Mutating a nanobody against ribosomal protein eS17

The target is eS17, a protein of the small ribosomal subunit, here from the archaeal group Nitrososphaerota. The nanobody's site is a mostly helical surface with an adjoining loop, where a few nonpolar side chains lie among many charged ones.

Target sequence: MGKVRTRKVKVLAKEILERYPNEISRSFEENKTLAGKLLKGQVSKKLRNRVAGYLTALAKRLEEKQKKEAESVTTSEEGLGLKEGTI

Starting nanobody: QVQLQESGGGLVQPGGSLRLSCAASGRTISTYNASWFRQAPGKEREFVATANLIGGSTFYADSVQGRFTVSRDNAKNTVYLQMNSLKPEDTAVYYCAIGSVLRSIREPDYWGQGTQVTVSS

Predicted starting complex, target first:
């Protein structure tokens, strides 16, 4: 059951990122507010907080990937950098 | 249809400054990473700077770090590149580009036509 809830968290977070990329931040509190608004009572507070945590981690990983892509001497990034198990 | 139009290029002395503008139409830039690239004669196009959507962070190629500043104005649907302390090696055609946050910043979705910057005595 915990694995199923983890997958749902990842799916919801990725959908939010794809639809509202400009609303997501590196701040957990901002992402918690966003997830609460977008999921409005469709999920428990516990699940909402897990989605917000995953969004926060995704945002930080995306920013880190883009920083590495900007560096002139860096080896090419390995896709998104959020490969399996990275989050 | 997305169109990006750069402006503000020109001839400038070493040590001088220029500000490039990139006006977007057809789409709002507020949902894209916005970047600048440049291409000098006989060289490959190279990354210069990005105004990252997530976190509002900016990233720069090592060769321009501390001298160039990228910014955006979503209300004007415009991206800027402030270039200070210009050197002859900054001479290039400068391109504005935008792309999804999920895409590599080296492979943007849309490109502008380019504006020439020449740094010469």

All structures and effects on binding here are computed, not measured, and reflect how a structure prediction model rates the interface. Numbering is sequential along each chain and follows no antibody scheme.

At the start, the nanobody's CDR2 spans the target from P21 and N22 to the helix carrying L62, E63 and Q66. CDR3 meets target L17, P21, Q66, E69 and A70, and framework F47 also rests on A70. Each round mutates the baseline, meaning the best design so far.

Round 1 tries N33L+F59R, in CDR1 and CDR2, and ranks worse than the starting design. Binder N33 only grazes target Q66, whereas F59 lays its ring along Q66, K67 and A70. The variant cannot be placed reliably. Trading that ring for a positive charge beside target K67 is a plausible cost, though the two mutations are not separated.

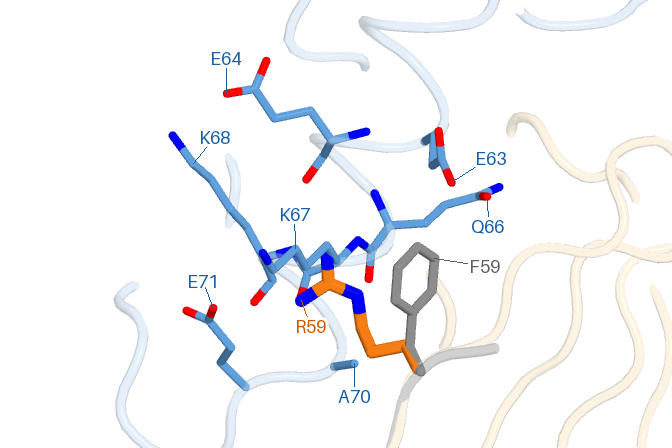
F59R overlaid on the earlier pose, with the old side chain gray, the new one orange, and target residues including Q66, K67 and A70 blue. These views use one predicted model apiece and draw its polar contacts as dashes; some don't hold up in repeat predictions, and the text doesn't count them.

In round 2, the CDR2 pair N52S+L53F is predicted to bind more weakly. In the baseline, N52 hydrogen-bonds to target Q66 and L53 sits against P21 and N22. With no dependable model of the variant, one can only suggest that serine falls short of Q66 or that phenylalanine fits poorly.

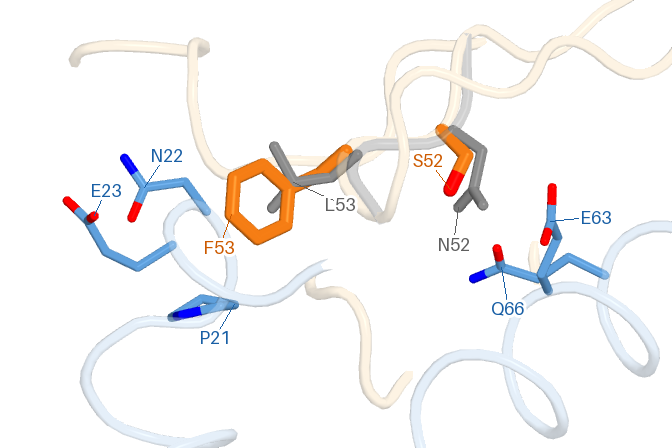
N52S+L53F overlaid on the earlier pose, near target P21, N22 and Q66.

Round 3 moves to CDR3 with R103E+S104F, which underperforms in silico. Binder R103 has no consistent partner, but S104 hydrogen-bonds to target E69. Phenylalanine has no hydroxyl to offer that carboxylate, which may explain the loss, although the new contacts are uncertain and the charge reversal could also matter.

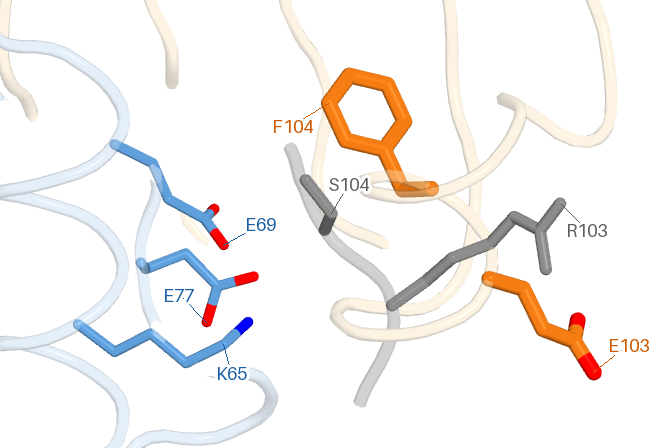
R103E+S104F superimposed on the earlier pose, with target K65 and E69.

Round 4 makes N52T alone, in CDR2, and the design is predicted to bind more tightly. The asparagine's hydrogen bond to target Q66 gives way to threonine packing against the same residue, and binder L102 gains contact with target L62. The compact, branched side chain may let the surfaces settle together well enough to repay a lost hydrogen bond. N52T joins the baseline.

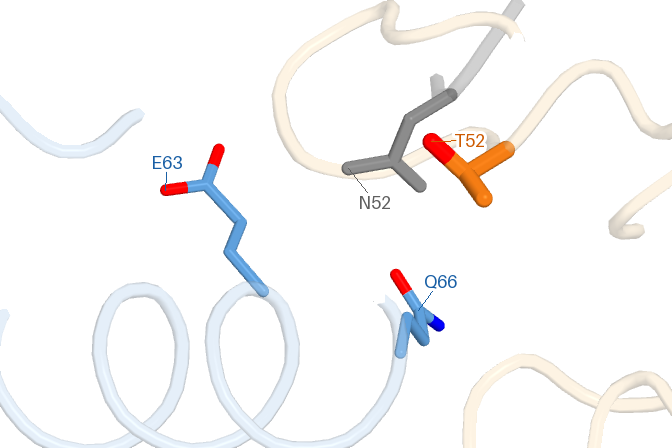
N52T beside target E63 and Q66.

Round 5, I54K+G55L in CDR2, ranks worse than this new baseline. Binder I54 makes a nonpolar contact with target A59, and G55 just brushes R26 and E63. The variant's position is unresolved, but a charge in place of that nonpolar contact, or bulk in place of glycine, could be responsible.

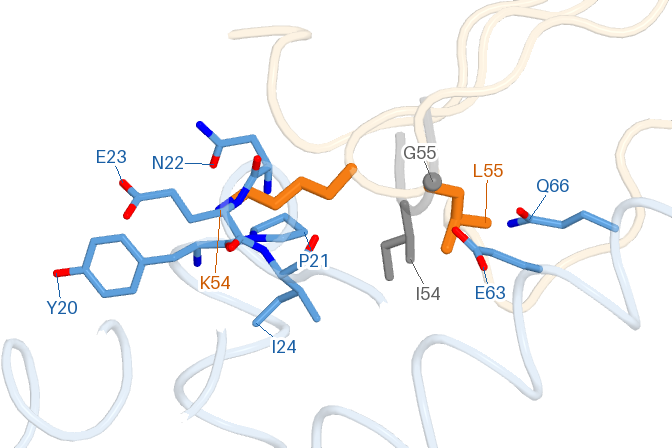
I54K+G55L overlaid on the earlier pose, near target P21, I24 and E63.

Round 6 combines F59D+V101N across CDR2 and CDR3, and predicted binding is far weaker. Beforehand, F59 covers target Q66, K67 and A70, while the V101 backbone hydrogen-bonds to Q66. No convincing complex emerges afterward. Both mutations turn hydrophobic side chains into small polar ones, probably removing packing surface from both loops at once.

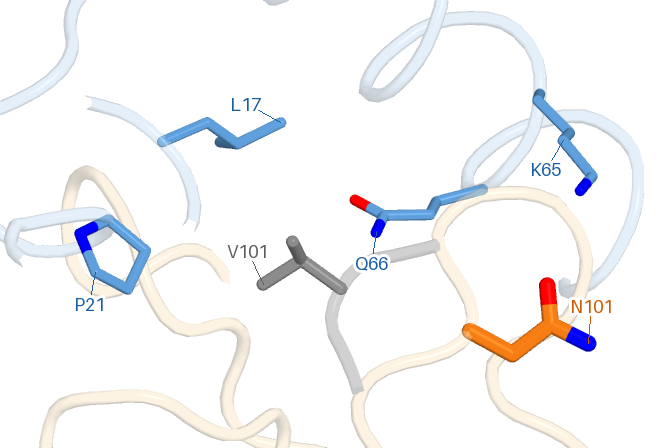
V101N superimposed on the earlier pose, among target L17, P21, K65 and Q66.

With L102E+R103Y in CDR3, round 7 ranks about level with the baseline. L102 lies against target L17 and L62. The glutamate keeps L17, gives up L62, and adds a salt bridge to K14 and a backbone hydrogen bond to K65. Binder Y103 only skims K65, and R106 loses its hydrogen bond to the target E69 backbone. Gains and losses appear to cancel, and the pair is not kept.

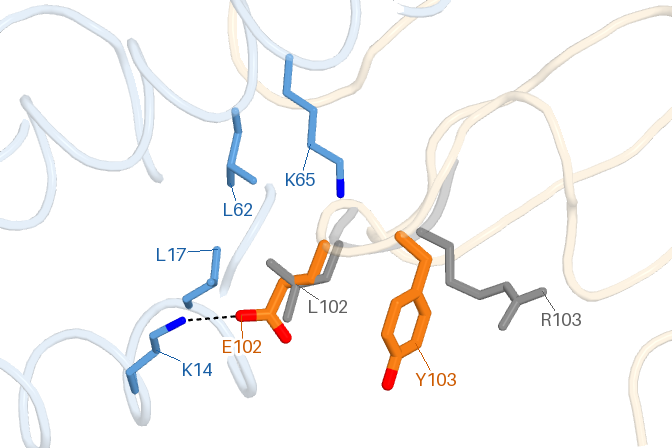
L102E+R103Y with target K14, L17, L62 and K65.

Round 8 tests G55E in CDR2, which ranks far worse. The glycine lies at the edge of contact with target R26 and E63, so a glutamate could meet either an opposite or a like charge. Repulsion from E63 or strain in this version of the loop is conceivable, but there is no reliable structure to decide.

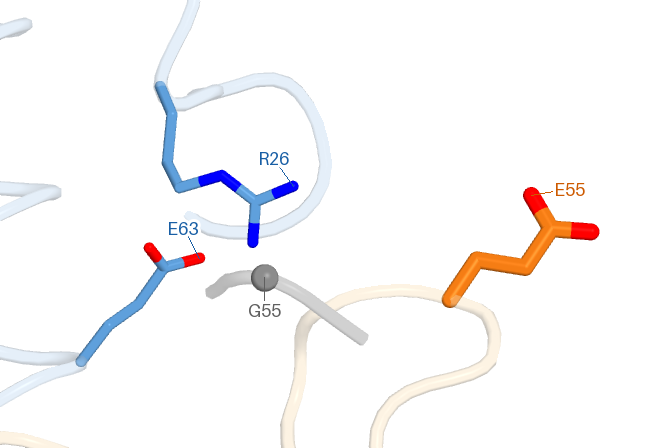
G55E overlaid on the earlier pose, with target R26 and E63.

In round 9, the CDR3 mutations V101P+R106Y underperform in silico. The baseline uses the V101 backbone to bond to target Q66, while R106 hydrogen-bonds to the backbone of E69 and S72 and leans on V73. The new arrangement is uncertain. Proline lacks a backbone NH and tyrosine cannot match arginine's array of donors, so either could be at fault.

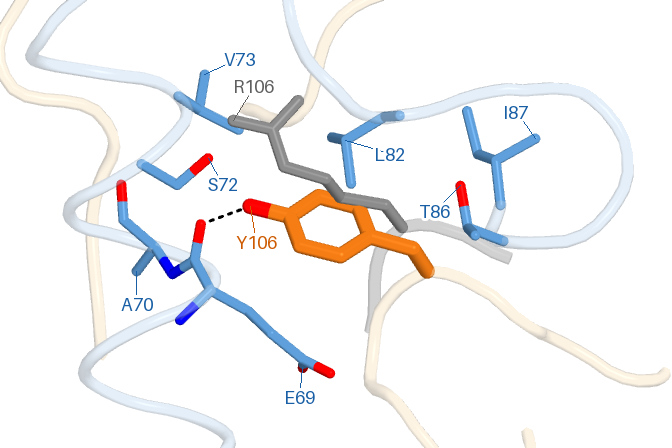
R106Y near target E69, S72 and V73.

Round 10 changes only that arginine, with R106N, and is predicted to bind more weakly. The variant has no trustworthy placement, but asparagine is probably too short to reach the target backbone at E69 and S72 while also covering V73. It also gives up a positive charge near acidic E69.

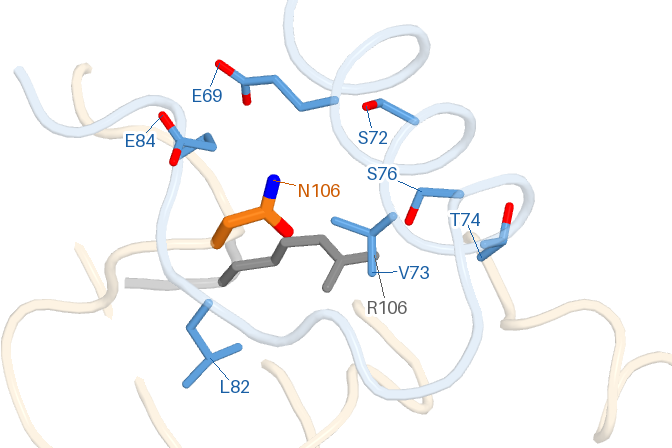
R106N with target E69, S72 and V73.

Round 11 introduces F59W+L102Y, in CDR2 and CDR3, and the ranking is worse. F59 already lies along the target helix at Q66, K67 and A70, and L102 touches L17 and L62. The larger aromatics may overfill these places, although their contacts cannot be established and neither is tested alone.

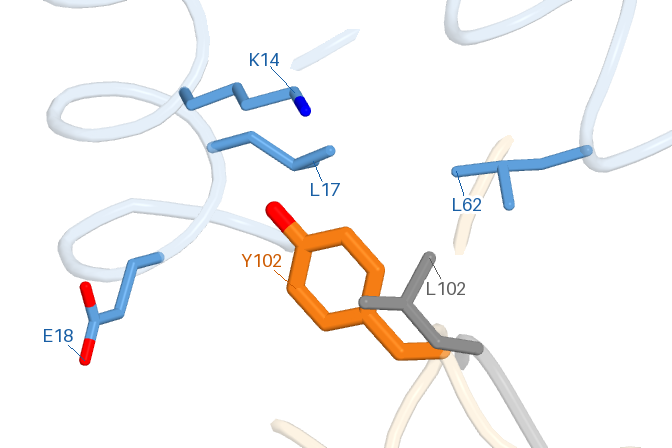
L102Y among target K14, L17, E18 and L62.

L53G, the CDR2 mutation of round 12, weakens predicted binding. It removes the side chain that rests on target P21 and N22, and leaves no well-defined complex. Lost packing and a more flexible loop are both reasonable explanations.

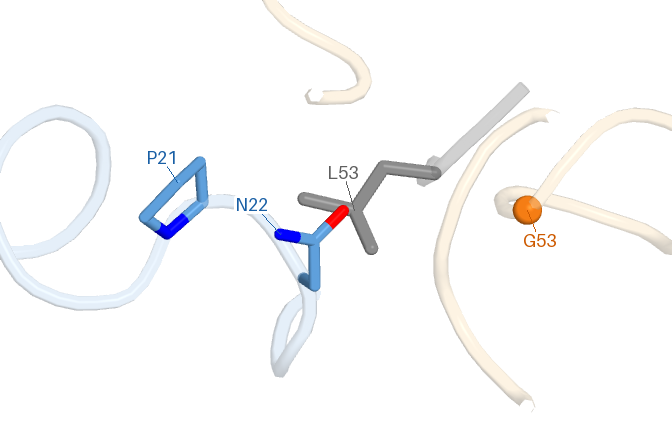
L53G beside target P21 and N22.

Round 13 stays in CDR2 with L53D+G55A, which underperforms by a wide margin in silico. Aspartate brings a charge to where leucine covers target P21 and N22, and alanine adds a methyl near R26 and E63. The variant's contacts are unknown, but stripping water from a carboxylate against proline would be costly.

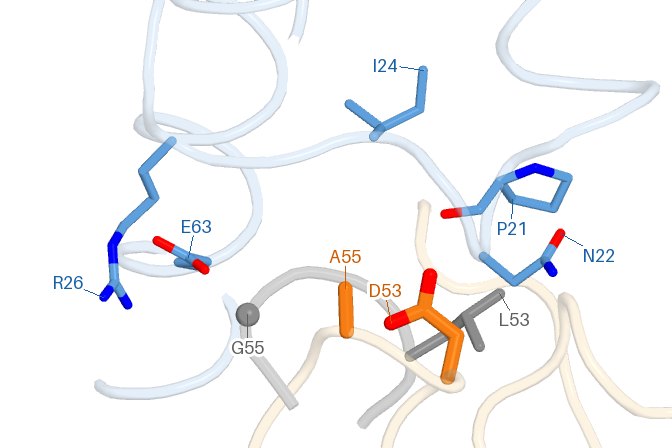
L53D+G55A overlaid on the earlier pose, near target P21, N22, R26 and E63.

Round 14 makes I54Y in CDR2 and ranks worse. Isoleucine fits against the small target residue A59, whereas the tyrosine variant cannot be positioned with confidence. A long ring with a polar tip may be too much for a spot that suits a compact aliphatic group.

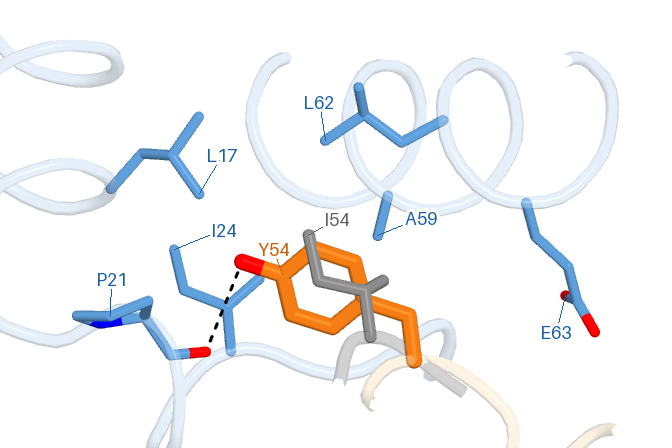
I54Y with target P21, I24, A59 and L62.

For round 15, T52Y+L102T in CDR2 and CDR3, the prediction is weaker binding. These positions hold the contacts that appear in round 4, T52 with target Q66 and L102 with L62, and L102 also touches L17. Tyrosine may crowd one and threonine underfill the other, though no firm model shows this.

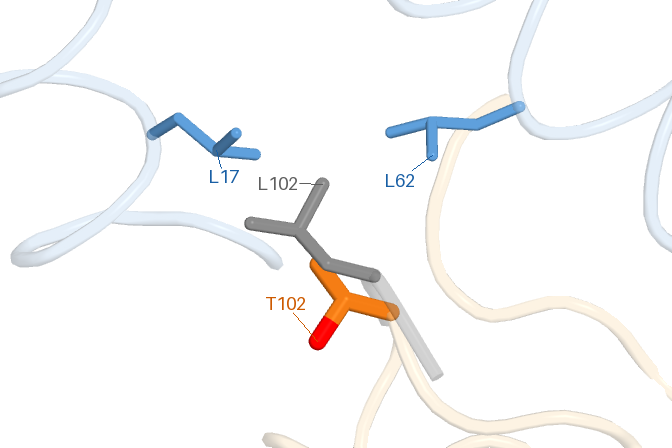
L102T beside target L17 and L62.

Round 16 pairs L53P+G55E in CDR2 and outperforms the baseline in silico. Proline keeps leucine's contacts with target P21 and N22. E55 now lies against the target loop at S25 and R26, forming a salt bridge with R26 and a hydrogen bond to its backbone. Elsewhere, binder F59 trades target A70 for E63, T52 leaves Q66, and I54 leaves A59.

The same glutamate ranks far worse in round 8, so its effect depends on position 53. Proline restricts the backbone and may shape CDR2 so that E55 faces target R26, although L53P is never tested alone. Both mutations are carried forward with N52T.

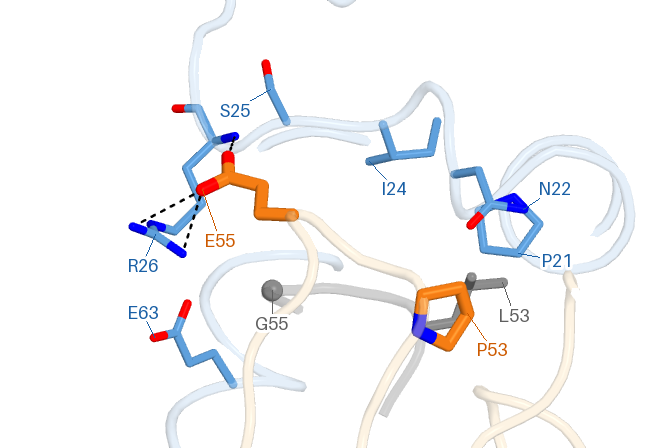
L53P+G55E with target P21, N22, S25 and R26.

Round 17 adds S100R+V101I in CDR3, and the design is predicted to bind far more tightly. S100 makes glancing contact with target E18, and R100 finds no stable partner. V101 touches target L17 and P21 in this baseline, while I101 bridges P21 and L62. The extra carbon may fill the nonpolar space between the helices better, but an indirect or electrostatic contribution from arginine cannot be excluded. Both enter the baseline.

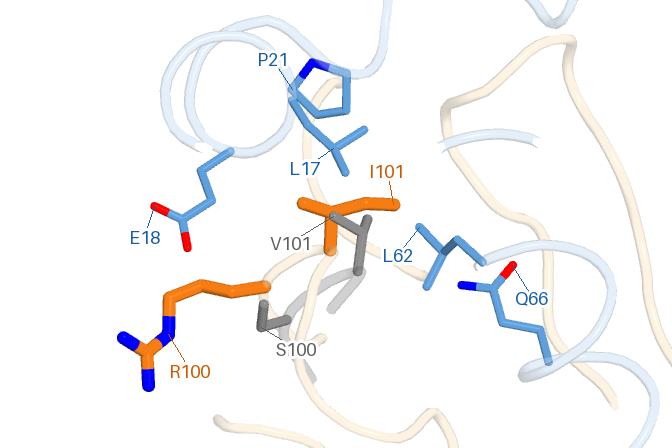
S100R+V101I among target L17, E18, P21 and L62.

In round 18, P53G in CDR2 ranks far worse. The proline ring sits against target P21 and N22, and without it the complex is poorly defined. Glycine removes both packing and backbone restraint, which fits the idea that proline organizes the loop for binder E55.

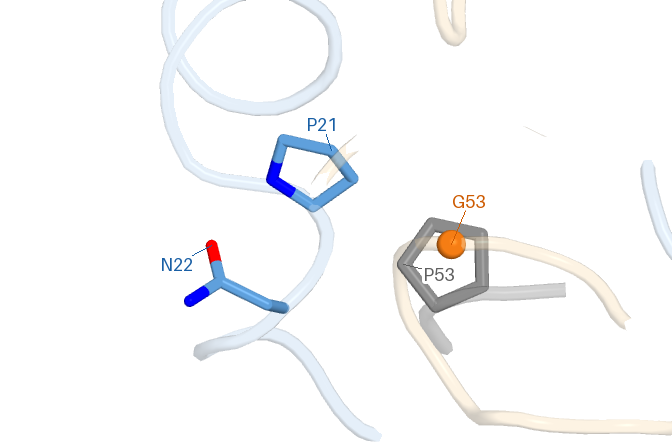
P53G superimposed on the earlier pose, beside target P21 and N22.

Round 19 tries I105V+R106E in CDR3, with much weaker predicted binding. I105 nestles against target Q66, E69 and A70 and bonds to E69 through its backbone, while R106 also lies against E69. The new contacts are unresolved. Valine may thin the packing and glutamate may repel E69, in unknown proportions.

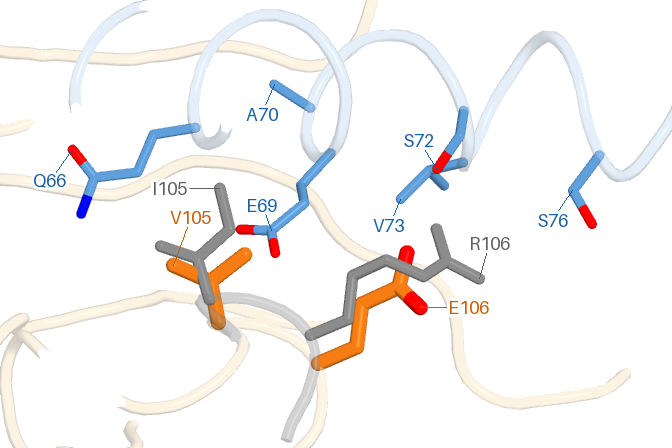
I105V+R106E overlaid on the earlier pose, near target Q66, E69 and A70.

The best design overall is that of round 17, N52T+L53P+G55E+S100R+V101I. It ranks far better than the start, and its interface is predicted with moderate confidence.

Final nanobody: QVQLQESGGGLVQPGGSLRLSCAASGRTISTYNASWFRQAPGKEREFVATATPIEGSTFYADSVQGRFTVSRDNAKNTVYLQMNSLKPEDTAVYYCAIGRILRSIREPDYWGQGTQVTVSS

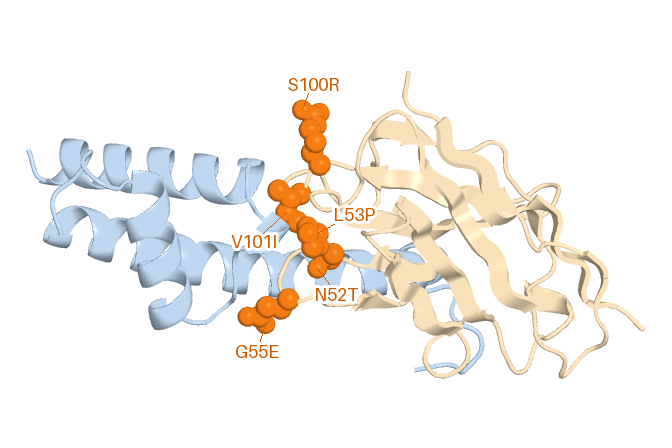
The whole final complex, with the target pale blue, the binder pale orange and the side chains that differ from the start as orange spheres.

Against this target, the predictions favor compact nonpolar side chains around target P21, I24 and L62, supplied by binder P53, I54 and I101, with T31 also touching P21 and L102 now against E18. Along the neighboring helix they favor keeping phenylalanine at binder position 59, over target E63, Q66 and K67, and isoleucine at 105, over Q66, E69 and A70, with F47 alongside. Threonine is preferred to asparagine at 52, although its direct contact does not persist.

At the edges, the predictions favor complementary polar groups: a serine hydroxyl at binder 104 and arginine at 106 for target E69, and glutamate at 55 for target R26, provided proline occupies 53. They disfavor glycine at 53, tyrosine at 54, asparagine at 106, and E55 with leucine still at 53. Less certainly, because the evidence comes from paired mutations, they also argue against charged residues at 53, 54 or 59, an acid at 106, and bulky aromatic replacements at 52, 59, 102 or 104.